How does a protein grip a surface where greasy side chains lie among charged ones? The site considered here, on an antibiotic biosynthesis monooxygenase from Pseudomonadota, mixes leucines and aromatic rings with acids and arginines, spread over helices, strands and a loop. A binder has to cover the nonpolar parts without stranding the polar groups beside them. All the structures and outcomes that follow are computational predictions, plausible guesses rather than measured results.

The target sequence is: MLTLIAYLHAKPEKREALEQILRSLVEPTRLEPDCIDYHFHRSVDDPNLFMFYENWRSRESLDQHLAMPHLANFWEHRLDYLESDVDLQFFEMQSALPVSA

The starting binder, a nanobody, is: DVQLVESGGGLVQPGGSLRLSCAASGRTSSIFEMGWFRQAPGKEREFVVAIRSNGKTTDAVSLEGRFTISRDNAKNTVYLQINSLRPEDTAVYYCASSRPFYVDPDYWKENADYWGQGTLVTVSS

Folding the sequences together gives this model.
Amino acid sequence: MLTLIAYLHAKPEKREALEQILRSLVEPTRLEPDCIDYHFHRSVDDPNLFMFYENWRSRESLDQHLAMPHLANFWEHRLDYLESDVDLQFFEMQSALPVSA
Amino acid sequence: DVQLVESGGGLVQPGGSLRLSCAASGRTSSIFEMGWFRQAPGKEREFVVAIRSNGKTTDAVSLEGRFTISRDNAKNTVYLQINSLRPEDTAVYYCASSRPFYVDPDYWKENADYWGQGTLVTVSS
């Protein structure tokens, strides 16, 4: 399992458009067979900062995700919306999953 | 498509320095990572260094900081500064570009989206 934290820092004038685009990615991404978790966040301190918390079965699963139609158009045009390019940080979980309630 | 063109290779003496350039053209918005590999005669292509569009870099541990990458996003160009050149640095140096991966040299070597034609660096006595 691969964990990805993706930070997206909007241009102020593009914030609302970016948020709409990013929110629209959630449901189609969660339907991808190898997506474990896909959670969209807005920063509590910076209104222009968004974050995805993601878990994928493998890095190959994530590579396939970047090619999916629901993401590909945003990926190609992402710099129109961002102050700087996406900051991607990869992690491998070191703790056990919690016990279901 | 993306095209990558390396330049700046040549003949240098041991202890010298060289700066390589890699200019990207075409559909450059698809580029996220750029980096350098090298291939010495009779060896496999090996990872040297990579840089993301946000400036974050990853170096091959074995190269001990002699190789420095930088990026000019306005020109879609990356640069490789090679210092304290040694005869074992003689190789063809390849530029590569890719969509995002966490750094695994074997994964990137197998899965990079585009490669340049290479530029030869020769370090002679």

Residues are numbered sequentially along each chain, with no antibody numbering scheme. At the start, the binder's CDR1 loop meets target Trp75, Glu76 and Arg78, and its Phe32 also reaches target Asp85, Val86 and Leu88. CDR2 lies by target Asp85, Leu88 and Phe90. CDR3 extends from target Leu66 and Trp75 to Arg59, Asp63 and Leu2. Every edit is made to the binder, and each candidate is built from and compared with the running best, initially this design.

The first candidate, R99H+Y107R, is expected to be a weaker binder. In CDR3, Arg99 forms a salt bridge with target Asp63, and Tyr107 rests against target Arg59. Histidine is shorter and mostly neutral, while a new arginine could face a like charge. Either might hurt, but the model cannot place this variant reliably.

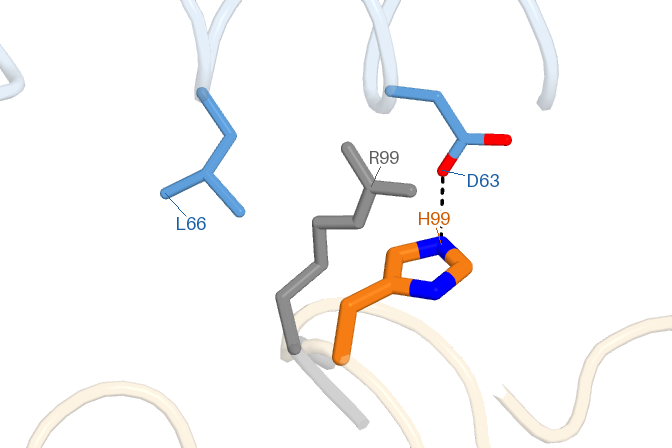
R99H near target Asp63 and Leu66, with the old side chain gray, the new one orange and target residues blue. Throughout, dashed lines are the polar contacts of just the one model drawn; the text counts only contacts that most of the models share.

D104E is predicted to be tolerated, with no real gain, so the starting design stays. Both acids form a salt bridge from CDR3 to target Arg59, although the longer glutamate loses aspartate's close packing. The charge seems to matter more than the exact reach.

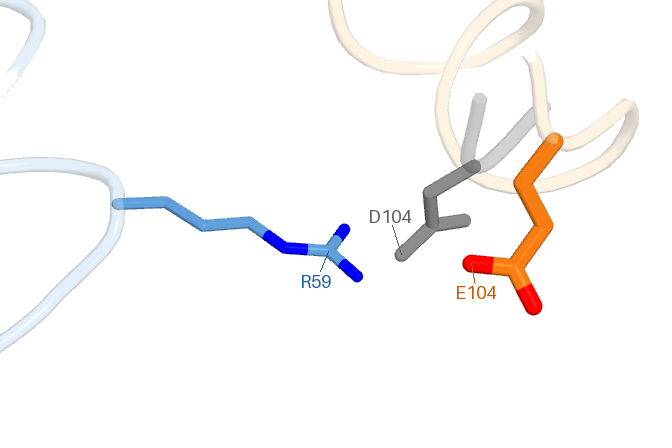
D104E beside target Arg59.

S29G+P100M is predicted to strengthen binding and becomes the running best. In CDR1, Ser29 hydrogen-bonds to the backbone of target Glu76 and, through its own backbone, to Arg78; Gly29 only brushes target Leu79. In CDR3, methionine keeps proline's contacts with target Leu66 and Trp75 but loses Leu88. The binder resettles, bringing its Phe101 against target Leu88 and Phe90 while its Arg27 gives up a salt bridge to Glu76. Better nonpolar coverage may offset the lost polar contacts, but neither edit can be credited alone.

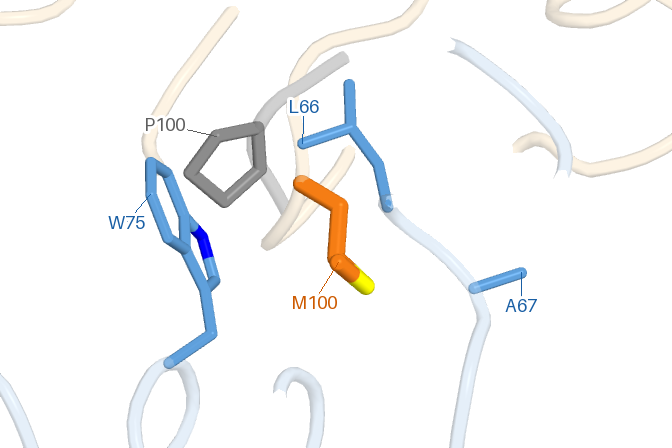
P100M with target Leu66, Ala67 and Trp75, the old binder laid onto the new pose.

F32Y is predicted to be advantageous and is carried forward. The CDR1 ring still lies against target Trp75, Asp85 and Leu88, and tyrosine adds a hydrogen bond to the backbone of Val86. The binder moves again, and the backbone of its residues 29 to 31 gains hydrogen bonds to target Trp75 and Arg78, though some contacts in the other loops lapse. Tyrosine probably suits this spot because it offers a nonpolar face and a hydroxyl for the polar rim.

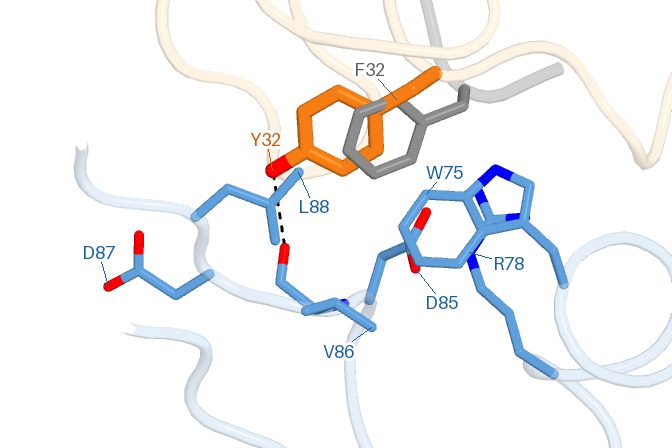
F32Y among target Trp75, Arg78, Asp85, Val86, Asp87 and Leu88.

With N54M+R99K+Y107S, binding is predicted to weaken. In CDR2, Met54 lies against target Asp85 and Asp87, where asparagine made little contact. Position 99 trades a hydrogen bond to the backbone of target Asp63 for contacts with Trp75 and Glu76, including a salt bridge. Ser107 hydrogen-bonds to target Asp63 but leaves Arg59. The accompanying shift breaks the backbone hydrogen bonds of binder residues 29 and 30, which may outweigh the gains.

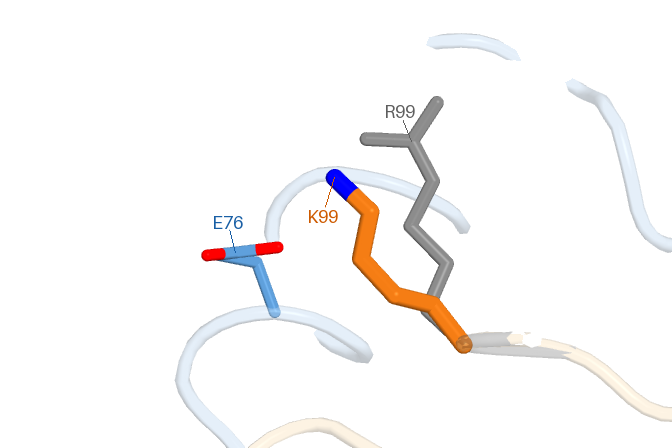
R99K near target Glu76, the old binder laid onto the new pose.

S30R+M100P+Y102M is expected to be a stronger binder, and it takes over as the running best. Arg30 in CDR1 settles against target Glu76, replacing serine's backbone hydrogen bond to Trp75. The restored Pro100 covers target Leu66, Trp75 and Leu88. Position 102 exchanges polar contact with target Asp63 for Leu2 and Phe90, a nonpolar pair that should suit flexible methionine. Binder Tyr32 also gains a hydrogen bond to the backbone of target Leu88. Proline's return cautions against crediting Met100 for the earlier gain.

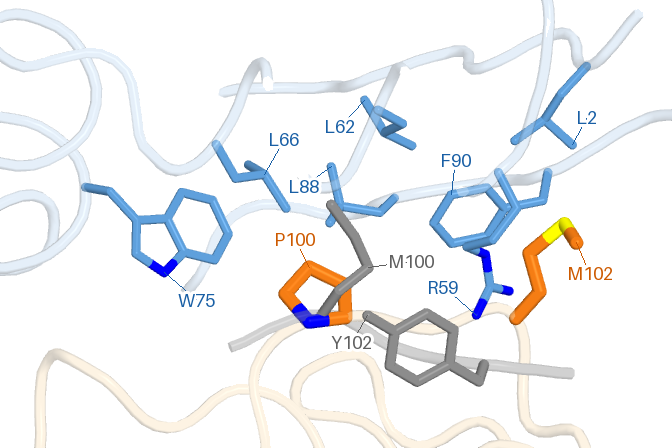
M100P and Y102M with target Leu2, Arg59, Leu62, Leu66, Trp75, Leu88 and Phe90.

G29L+N54Y is predicted to be severely damaging. In the running best, Gly29 makes a backbone hydrogen bond to target Arg78, and Asn54 hydrogen-bonds to target Asp87 and the backbone of Leu88. Both replacements add bulk and could crowd these close approaches, but no dependable binding mode emerges to show which does.

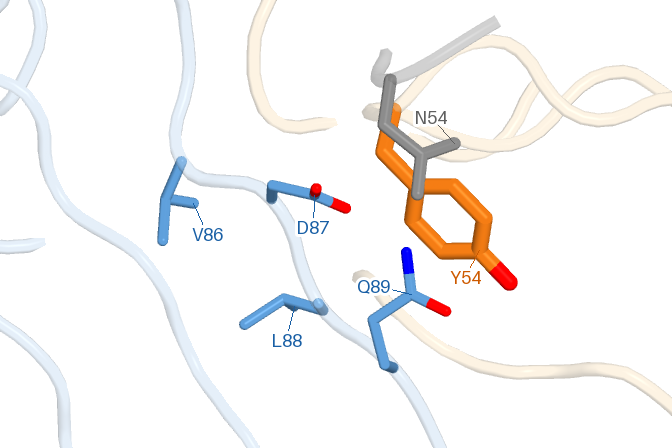
N54Y near target Val86, Asp87, Leu88 and Gln89, the variant laid onto the earlier design's pose.

R52I is predicted to weaken binding sharply. Arg52 in CDR2 lies against target Phe90, whereas isoleucine finds no lasting partner, and binder Asn54 loses its packing against target Asp87. A branched, nonpolar side chain may disturb how this loop sits, although the few lost contacts hardly explain so large a drop.

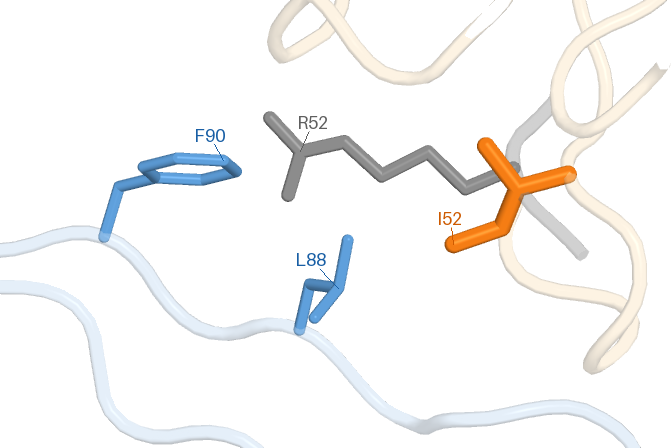
R52I beside target Leu88 and Phe90.

R52Q+F101L is predicted to strengthen binding, making it the new running best. Gln52 only grazes target Leu88 and Phe90. In CDR3, Leu101 largely gives up phenylalanine's contacts with target Arg59 and Asp63. Meanwhile binder Asp104 regains its packing and salt bridge with Arg59, perhaps because the smaller residue at 101 leaves it room. Arginine is evidently dispensable at 52 in this setting, so isoleucine's trouble may lie in its shape or lack of polarity.

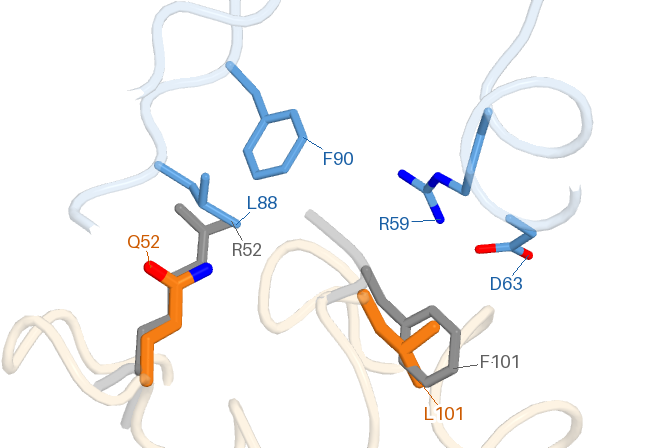
F101L and R52Q with target Arg59, Asp63, Leu88 and Phe90.

G29W is expected to be a far weaker binder. Glycine's backbone hydrogen-bonds to target Arg78, and with tryptophan the model finds no convincing complex. This edit stands alone, and it agrees with the leucine candidate: position 29 accommodates serine or glycine but appears to have little room for more.

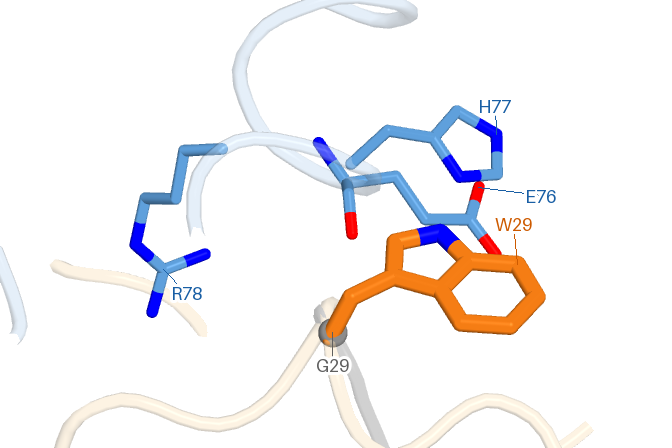
G29W near target Glu76, His77 and Arg78, the variant laid onto the earlier design's pose.

For Y32I+P100G, the prediction is heavy damage to binding. Tyr32 and Pro100 both cover target Trp75 and Leu88, and the tyrosine also bonds to the target backbone. Isoleucine lacks the ring and hydroxyl, while glycine removes nonpolar surface and loosens the loop. The variant's placement is uncertain, so the likely explanation, a stripped hydrophobic core, remains an inference.

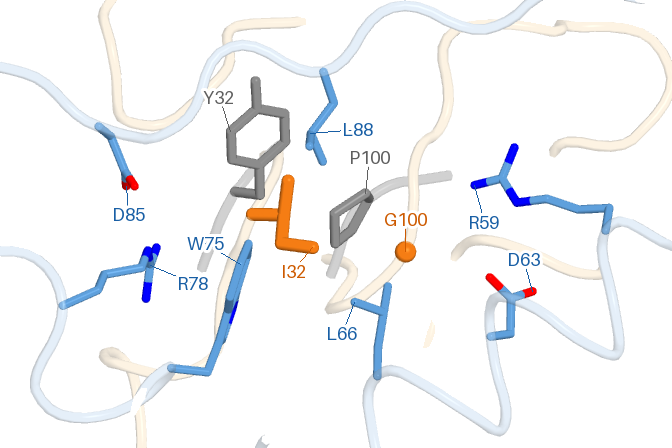
Y32I and P100G with target Arg59, Asp63, Leu66, Trp75, Arg78, Asp85 and Leu88.

R27D+I31Y is predicted to weaken binding greatly. In CDR1, Arg27 has recovered its salt bridge with target Glu76, and the backbone of Ile31 bonds to target Arg78. Aspartate would set one acid against another, and tyrosine may crowd the loop. Without a trustworthy structure, the two effects cannot be separated.

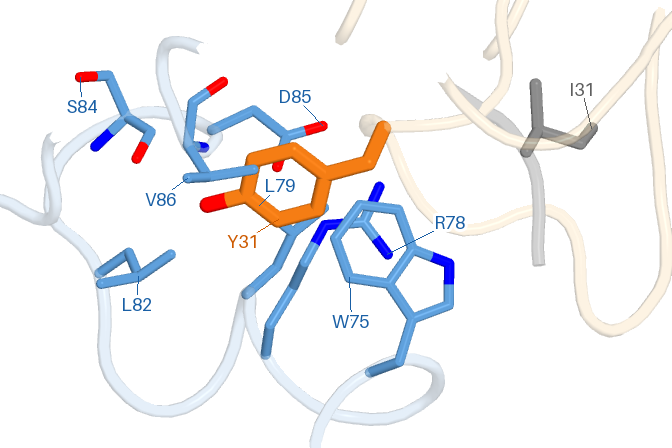
I31Y near target Trp75, Arg78, Leu79, Leu82, Ser84, Asp85 and Val86, the variant laid onto the earlier design's pose.

N54S+K56R+Y107S is expected to be a much weaker binder. In CDR2, Ser54 loses asparagine's hydrogen bond to target Asp87, and Arg56 forms a salt bridge with that acid in place of lysine's hydrogen bond to target Gln89. Ser107 retains little of tyrosine's hold on target Arg59 and none on Asp63, and binder Asp104 also lets go of Arg59. The new salt bridge apparently cannot repay these losses.

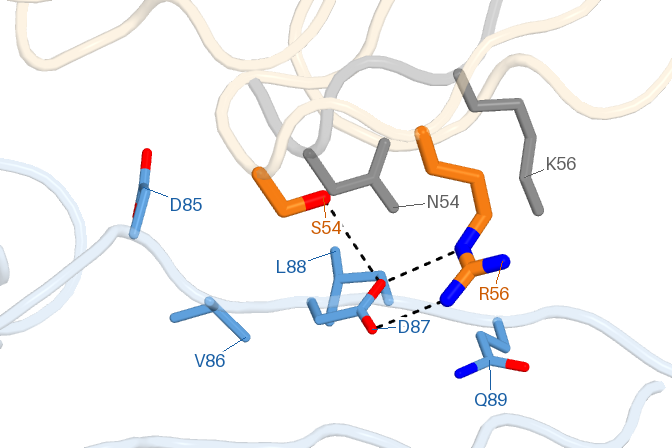
N54S and K56R with target Asp85, Val86, Asp87, Leu88 and Gln89.

L101F+Y107R is predicted to be damaging. Phe101 returns to target Arg59, but Arg107 keeps neither of tyrosine's partners, target Arg59 and Asp63, and binder Asp104 loses its packing against Arg59. Crowding by the ring and repulsion between arginines are both plausible causes.

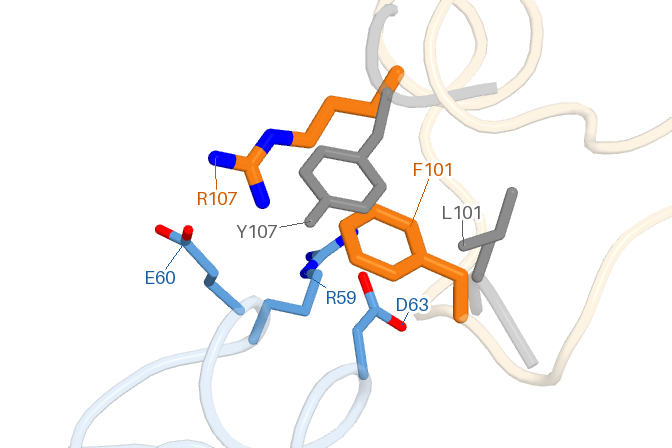
L101F and Y107R near target Arg59, Glu60 and Asp63.

Binding is predicted to fall steeply with S53V+L101I+Y107D. Valine cannot reproduce the hydrogen bond from Ser53 in CDR2 to target Asp85. Aspartate at 107 removes the ring beside target Arg59 and may repel Asp63, while Leu101 had little contact to lose. The model offers no reliable arrangement against which to test these ideas.

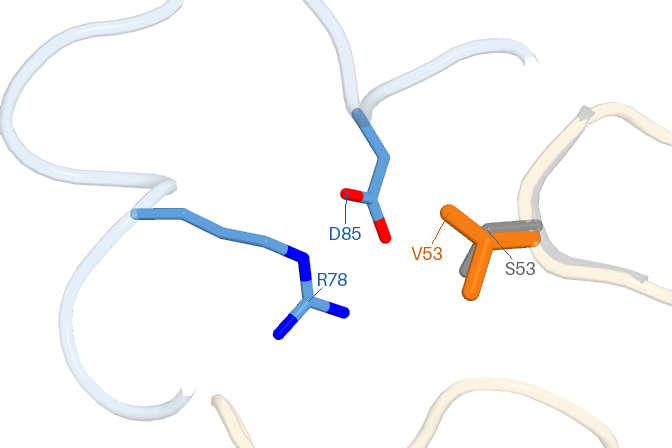
S53V near target Arg78 and Asp85, the variant laid onto the earlier design's pose.

Y32F+M102F+Y107K is predicted to be strongly damaging. Phe32 keeps tyrosine's packing but loses its hydrogen bonds to the backbone of target Val86 and Leu88. Phe102 holds target Phe90 while trading Leu2 for Arg59 and Leu62. Lys107 leaves target Arg59 and Asp63 and only skims Glu60. The missing hydroxyl at 32 probably contributes, given the earlier gain from F32Y alone.

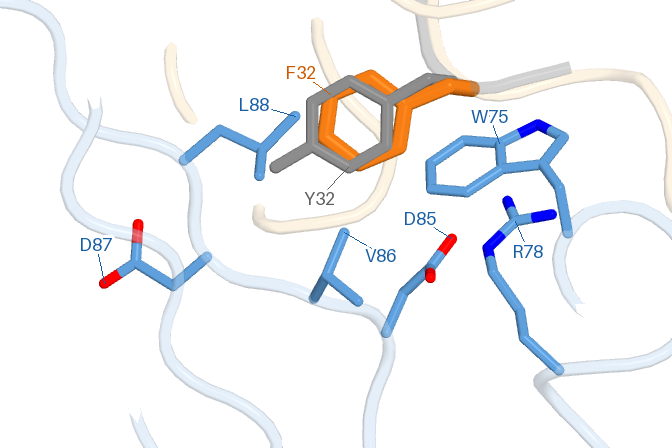
Y32F among target Trp75, Arg78, Asp85, Val86, Asp87 and Leu88.

The best design overall is therefore the one reached with R52Q+F101L, which differs from the start by S29G+S30R+F32Y+R52Q+F101L+Y102M. It is expected to be a far stronger binder than the start, and its interface is modelled with confidence.

Its sequence is: DVQLVESGGGLVQPGGSLRLSCAASGRTGRIYEMGWFRQAPGKEREFVVAIQSNGKTTDAVSLEGRFTISRDNAKNTVYLQINSLRPEDTAVYYCASSRPLMVDPDYWKENADYWGQGTLVTVSS

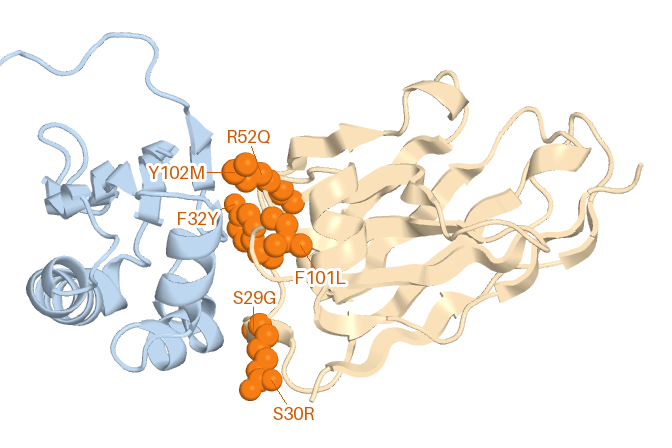
The final complex, with the target pale blue, the binder pale orange and side chains that differ from the start as orange spheres.

The predictions favor a nonpolar core ringed by matched polar groups. Binder Tyr32 and Pro100 cover target Trp75 and Leu88, with the tyrosine also bonding to the target backbone, and Met102 covers target Leu2 and Phe90. Around them, binder arginines at 27 and 30 pair with target Glu76, Arg99 with Asp63, and an acid at 104 with Arg59. Binder Ser53, Asn54 and Lys56 supply hydrogen bonds to target Asp85, Asp87 and Gln89, while Tyr107 spans Arg59 and Asp63. The favored design also has a small residue at 29, letting the CDR1 backbone approach target Arg78, with glutamine at 52 and leucine at 101.

The clearest things to avoid, on these predictions, are bulk at 29, isoleucine at 52 and loss of the hydroxyl at 32. Every candidate that replaces Tyr107 is also predicted to bind more weakly, but each carries other edits, so that warning is less certain.